Shaping a minibinder for a RelE/ParE family toxin

A tyrosine on a helix, offering both an aromatic ring and a hydroxyl group, marks this site on the target, a RelE/ParE family toxin from a type II toxin-antitoxin system.

The target sequence is: MYKIELSTAAAKIYLRLPFSVRSQMDSRLQLLAQDPYARNNNIKLLTGEKGCYRLRVGDWRIIYEIVNDSLTIYVIKIGQRKEVYIHEDAPTDYLKK

The starting minibinder, 63 residues long, is: QEREMTREEREILADFLRGLREALRELEKAARSGSSIKEAKDYAFQANIIATFIYSFLKRVAQ

Computed backbone of the complex, before any changes:
Amino acid sequence: MYKIELSTAAAKIYLRLPFSVRSQMDSRLQLLAQDPYARNNNIKLLTGEKGCYRLRVGDWRIIYEIVNDSLTIYVIKIGQRKEVYIHEDAPTDYLKK
Amino acid sequence: QEREMTREEREILADFLRGLREALRELEKAARSGSSIKEAKDYAFQANIIATFIYSFLKRVAQ
Repeated sequence: MYKIELSTAAAKIYLRLPFSVRSQMDSRLQLLAQDPYARNNNIKLLTGEKGCYRLRVGDWRIIYEIVNDSLTIYVIKIGQRKEVYIHEDAPTDYLKK
Repeated sequence: QEREMTREEREILADFLRGLREALRELEKAARSGSSIKEAKDYAFQANIIATFIYSFLKRVAQ
């Protein structure tokens, strides 16, 4: 089972989520932690991103990476669909480990 | 390394401590009301996410 870690930016958003949204997001994160590679229509591998994924939860998007060396799902960003936009800013160094 | 936290860092920590207390309060309510194991696990999961962030945050500010 993978552990969930949040960036500071993601954690600030997480803490301020309305309860129903946070509850829904927690349920999806628990499933992700059990098997981050399970087939899931709400997950996409981001174009131009090495090891970065997007998880859709209603109107919200979670941008994350999978760090297999430490069995960690590192959540980079949480935002609504208009506010979440990642091209090539994913850290490349984590792919070499 | 053993520097004092900035005002901003202390405010961030205080916010997350408040969030952790709220999550633990919900877990305690679930335990007292005889709620399902699943409901209790959901509150515990939330508490774990917040506590994990607090530890990571403190490690980063300690450099």

All structures here are computational predictions, and every outcome comes from scoring their interfaces rather than from measurement. Each trial alters the best design so far, called the reference. Substitutions are always in the binder, and the residues they touch belong to the target.

What does I12->F + D15->E + Q46->S + I50->L do? On the binder's first helix, I12 rests on K12 and D15 grazes L15. On the second, Q46 touches R22 and hydrogen-bonds to D26, while I50 brushes Y14 and L15. Predicted affinity rises, and this becomes the reference. Binder F12 reaches T8 as well as K12, E15 settles on L15, and S46 hydrogen-bonds to Y14 while L50 lies against it. Closer packing may explain the gain, though no substitution can be singled out.

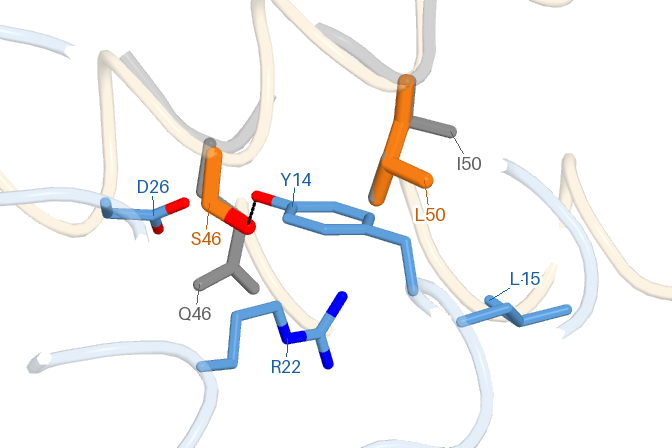
Q46->S and I50->L appear near Y14, L15, R22 and D26, with old side chains gray, new ones orange and target residues blue. In every panel, a dashed line is a polar contact in that particular model; the text counts only contacts that most of the models share.

Does Q1->N matter, at a loop position without lasting target contact? Predicted binding is essentially unchanged, so the reference stays. The asparagine finds no partner either.

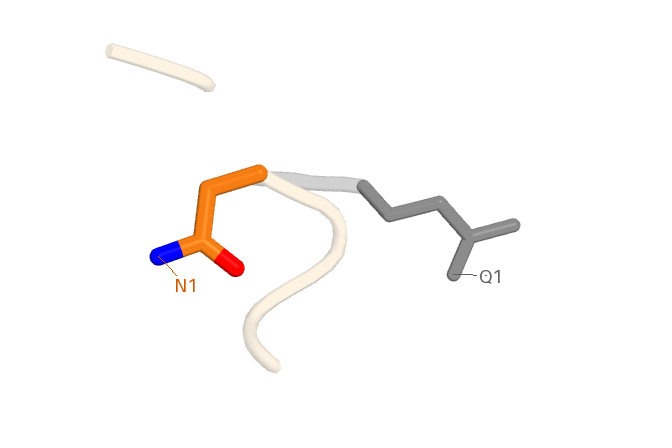
Q1->N is shown with no target residue close enough to draw.

How about D42->T + L50->Y + T52->I + F53->Y, all on the second helix? Binder D42 hydrogen-bonds to Q30, L50 touches Y14, T52 meets K3 and E5, and F53 covers L6, T8 and A11. The modelled interaction gets much weaker. Binder T42 keeps its bond and Y50 adds one to R22, but I52 loosens, Y53 leaves T8, and S46 switches from Y14 to D26. The bulkier residue at 50 may disturb the fit.

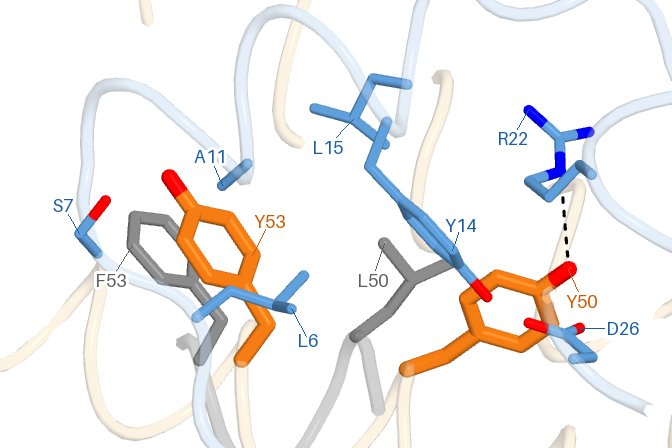
F53->Y and L50->Y are shown with target L6, A11, Y14 and R22.

What follows from Y43->L + I49->Y + R60->S? Along the binder's second helix, Y43 touches F19, I49 nestles among I4, L6 and Y14, and R60 hydrogen-bonds to T8. The design is far inferior by the score. No reliable bound arrangement emerges, so crowding by tyrosine at 49 is only a guess.

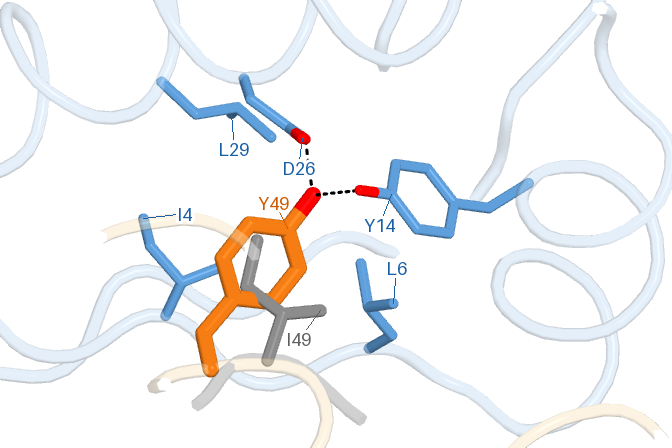
I49->Y is shown with target I4, L6 and Y14.

What does F12->Y change, adding a hydroxyl to the ring against T8 and K12? Predicted affinity falls. The tyrosine keeps K12 but loses T8, and binder F16 now also meets K12. The polar hydroxyl may keep the ring from seating as before.

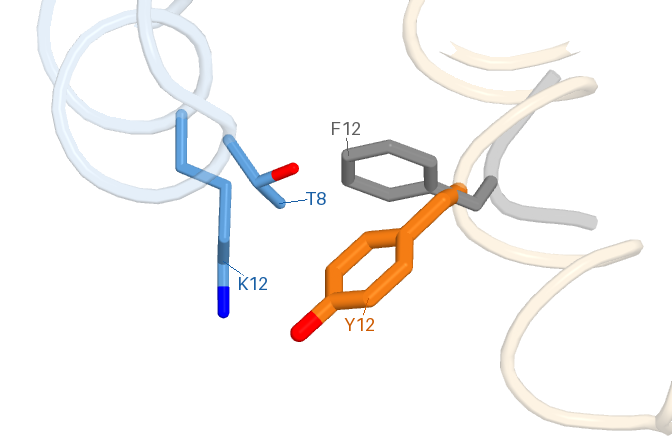
F12->Y is shown beside target T8 and K12.

How does I49->N fare, putting an amide where isoleucine meets I4, L6 and Y14? Predicted binding is greatly reduced. The asparagine hydrogen-bonds to D26 instead, and the binder shifts, losing contacts with L15, L29 and Q30. This greasy patch probably needs a nonpolar partner to hold the helix in place.

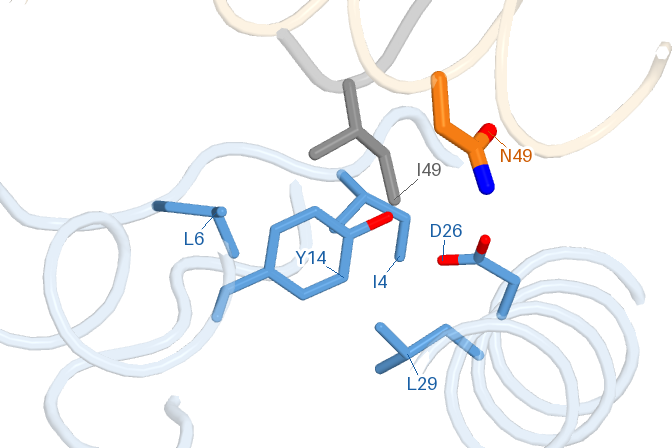
I49->N is shown among target I4, L6, Y14 and D26.

What happens with E15->K + G19->R + S46->H + F53->L? Binder E15 lies on L15, which G19 grazes, while S46 bonds to Y14 and F53 covers L6, T8 and A11. Predicted affinity is far lower. The binder cannot be placed with confidence, so contacts cannot say which substitution is responsible.

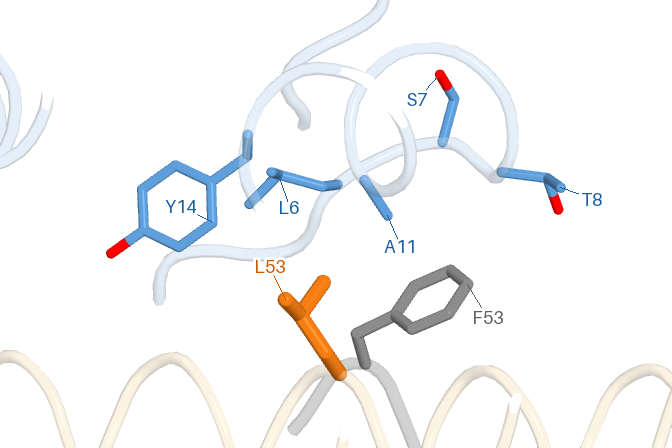
F53->L is shown with target L6, T8 and A11.

And I49->V + L50->K + R60->G? Binder I49 touches I4, L6 and Y14, L50 shares Y14, and R60 bonds to T8. Predicted affinity falls sharply. Valine keeps the same partners, but lysine lands near the target's positive R22, and glycine gives up T8. Binder E15 and S46 also lose their contacts. Charge repulsion plausibly contributes, as may glycine's tendency to loosen helices.

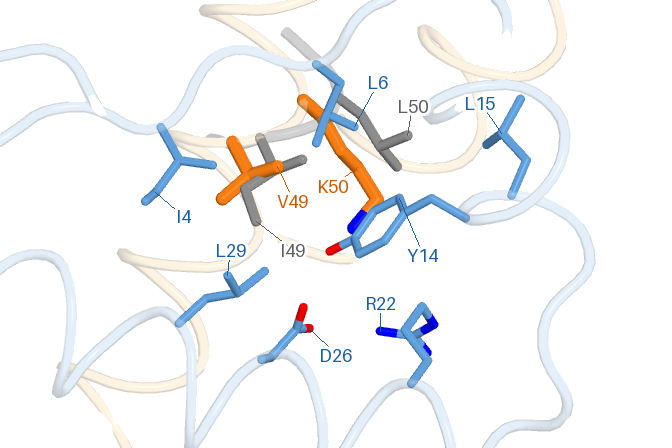
I49->V and L50->K are shown with target I4, L6, Y14 and R22.

Where does E15->Y + D42->R + F45->M + I49->L lead? Binder E15 touches L15, D42 bonds to Q30, F45 lies against D26, L29 and Q30, and I49 fills its nonpolar patch. The modelled interaction gets far weaker. The binder slides, bringing R42 to S23, M45 to S27 and Q30, and L49 to D26. A new salt bridge between binder E22 and target R22 apparently cannot offset the lost hydrophobic packing.

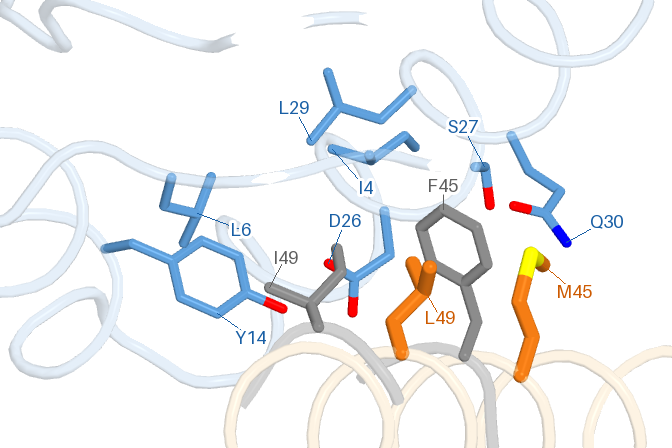
I49->L and F45->M are shown with target I4, Y14, D26, L29 and Q30.

What comes of E15->L + D42->Q + R60->T, at positions that contact L15, Q30 and T8 respectively? Predicted binding is reduced. The leucine still touches target L15, but glutamine trades Q30 for S23 and threonine has no steady partner. Losing the two original hydrogen bonds may be the cost.

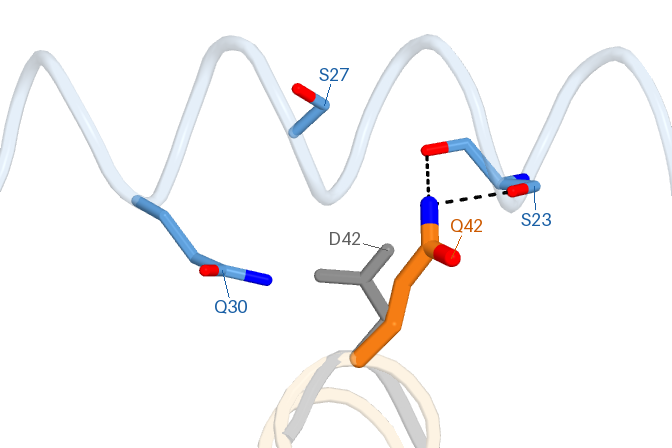
D42->Q is shown near target S23, S27 and Q30, with the old binder laid onto the new pose.

Does D42->N make a difference, removing the charge from the side chain bonded to Q30? Predicted affinity is higher, and the substitution joins the reference. Asparagine bonds to both S23 and Q30, probably because its amide can donate as well as accept hydrogen bonds at the same reach as aspartate.

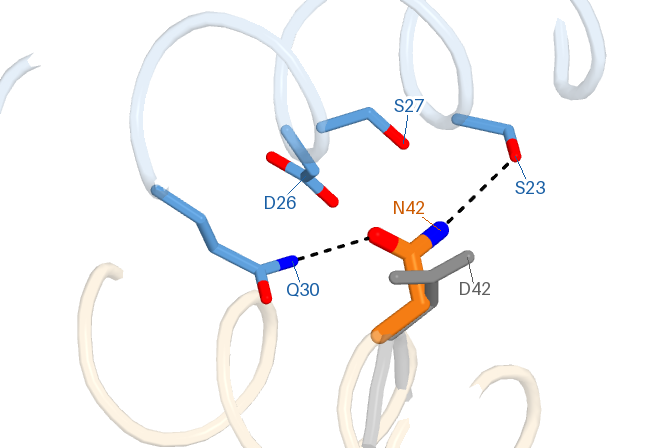
D42->N is shown with target S23, D26, S27 and Q30.

What about F16->M + G19->T + F45->W? Binder F16 touches A11 and L15, G19 skims L15, and F45 sits among I4, D26, L29 and Q30. By the score, this is far inferior. Methionine and threonine both meet L15, but tryptophan exchanges I4 and L29 for A33. Binder I49 also loses I4 and L6, and S46 its bond, suggesting that the larger ring pries the helix away.

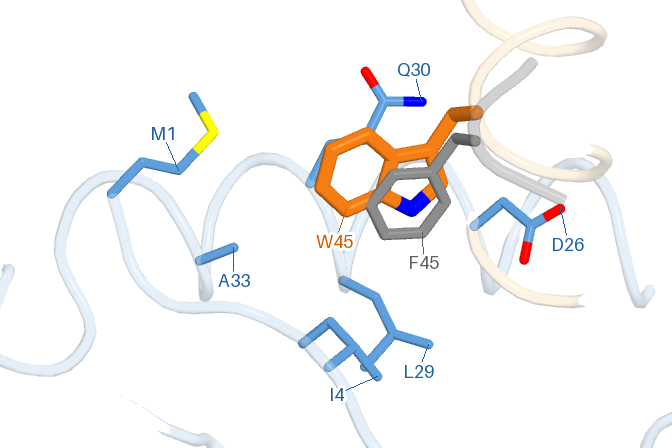
F45->W is shown with target I4, L29, Q30 and A33.

How does E8->K + K41->R + S46->Q compare? Binder E8 has no lasting partner, K41 brushes Q30, and S46 bonds to Y14. Predicted binding is about the same, and the reference stays. The first two positions remain peripheral, while glutamine leans on Y14 and bonds to R22 and D26, seemingly an even trade.

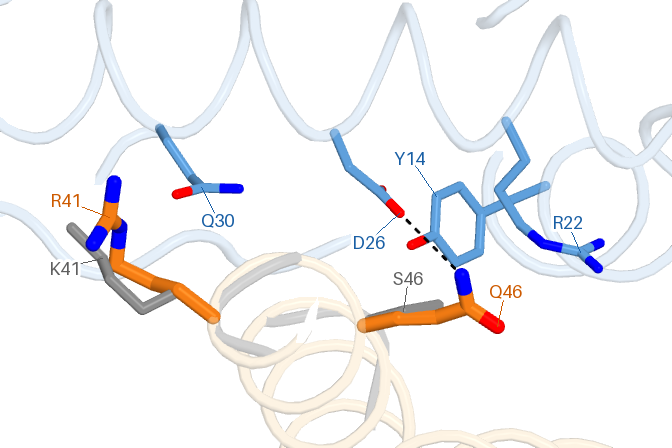
S46->Q and K41->R are shown with target Y14, R22, D26 and Q30.

What if Y43->E replaces the ring resting on F19? Predicted affinity holds roughly level, and the substitution is not kept. Glutamate also lies against F19, so an aromatic side chain seems unnecessary here.

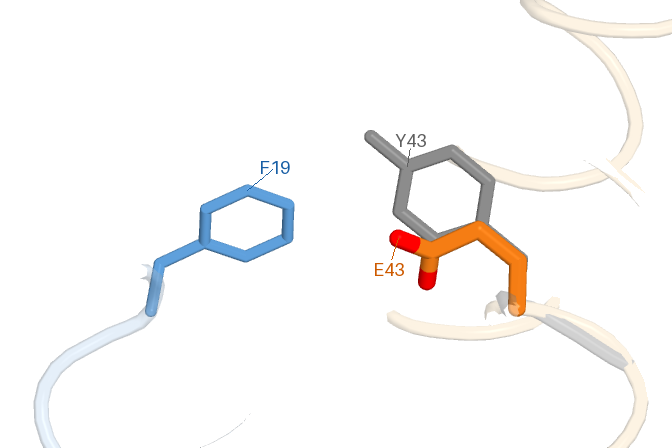
Y43->E is shown beside target F19.

What does S46->E bring in place of the hydrogen bond to Y14? The modelled interaction gets weaker. Glutamate touches Y14 and forms a salt bridge with R22, but also approaches the negative D26. Since the similarly sized, neutral glutamine is tolerated, repulsion is the likely cause.

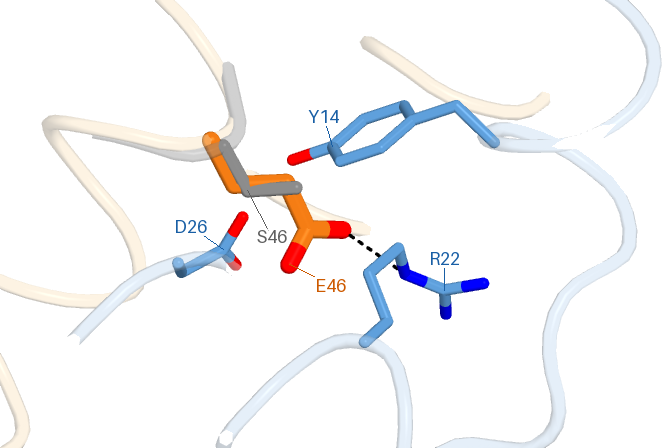
S46->E is shown with target Y14, R22 and D26.

How does R60->K behave where arginine bonds to T8? Predicted binding is effectively unchanged, and arginine stays. Lysine only grazes T8, which suggests that this hydrogen bond contributes little, at least while a long positive side chain remains.

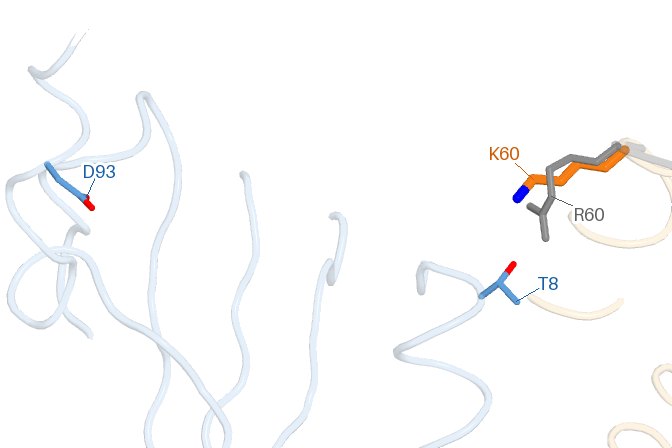
R60->K is shown with target T8 and D93.

What results from F12->M + N42->L + F53->Y + R60->L? In this reference, F12 touches K12, N42 bonds to S23 and Q30, F53 covers T8 and A11, and R60 bonds to T8. Predicted affinity falls steeply. Binder M12 meets T8 and K12 and Y53 bonds to T8, but L60 loses contact and L42 lies against the polar D26 and S27. Replacing hydrogen bonds with a greasy side chain at 42 is one plausible cause.

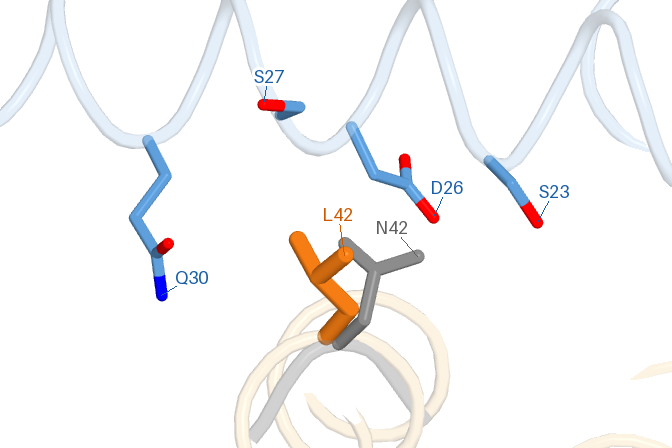
N42->L is shown with target S23, D26, S27 and Q30.

What is the effect of F16->L + I49->L + S56->N? Binder F16 touches A11 and L15, I49 meets I4, L6 and Y14, and S56 has no steady partner. Predicted binding is improved, making this the reference. Binder L16 keeps only L15, L49 keeps all three partners, and N56 brushes E5. Binder F12 also gains T8 and F53 gains L6, hinting that the combination seats the helices more closely.

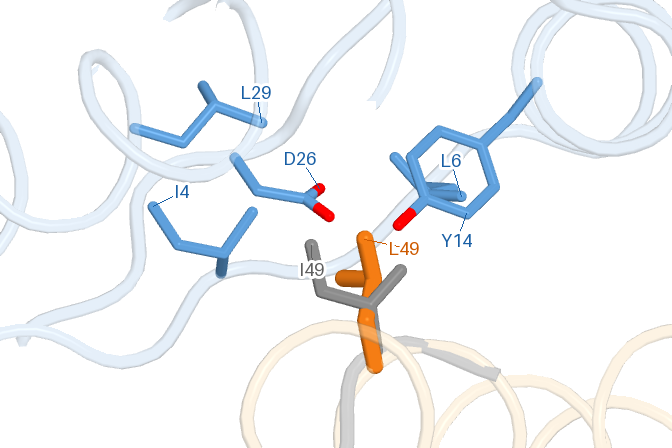
I49->L is shown among target I4, L6 and Y14.

This design is the best overall, far superior to the start by the score, with a confidently predicted interface. It carries I12->F + D15->E + F16->L + D42->N + Q46->S + I49->L + I50->L + S56->N.

Its sequence is: QEREMTREEREFLAELLRGLREALRELEKAARSGSSIKEAKNYAFSANLLATFIYNFLKRVAQ

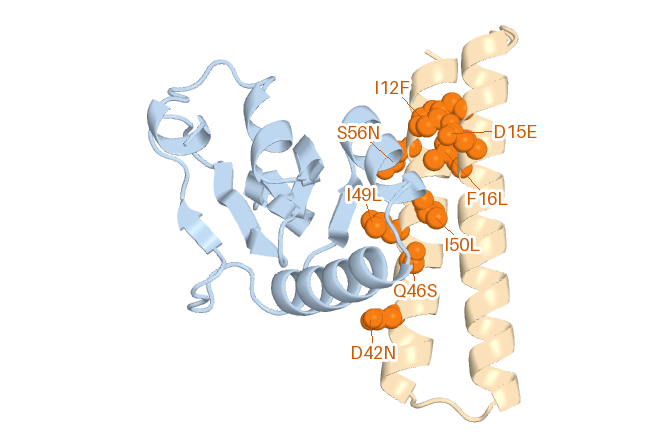
The whole final complex shows the target in pale blue and the binder in pale orange, with side chains that differ from the start as orange spheres.

The predictions favor a nonpolar stripe on the binder's second helix: phenylalanine at 45 against I4 and L29, leucine or isoleucine at 49 against I4, L6 and Y14, leucine at 50 against Y14 and L15, and phenylalanine at 53 over L6, T8 and A11. Beside it they favor neutral hydrogen-bonding groups, with asparagine at 42 reaching S23, S27 and Q30, and serine at 46 reaching Y14. On the first helix, F12 covers T8 and K12, while E15 and L16 meet target L15, and E15 adds a salt bridge to R16. Arginine or lysine serves at 60.

The predictions argue most clearly against asparagine at 49, glutamate at 46 and tyrosine at 12. With less certainty, because those substitutions come in groups, they also discourage extra bulk at 45 or 49, a positive charge at 50 and a nonpolar side chain at 42.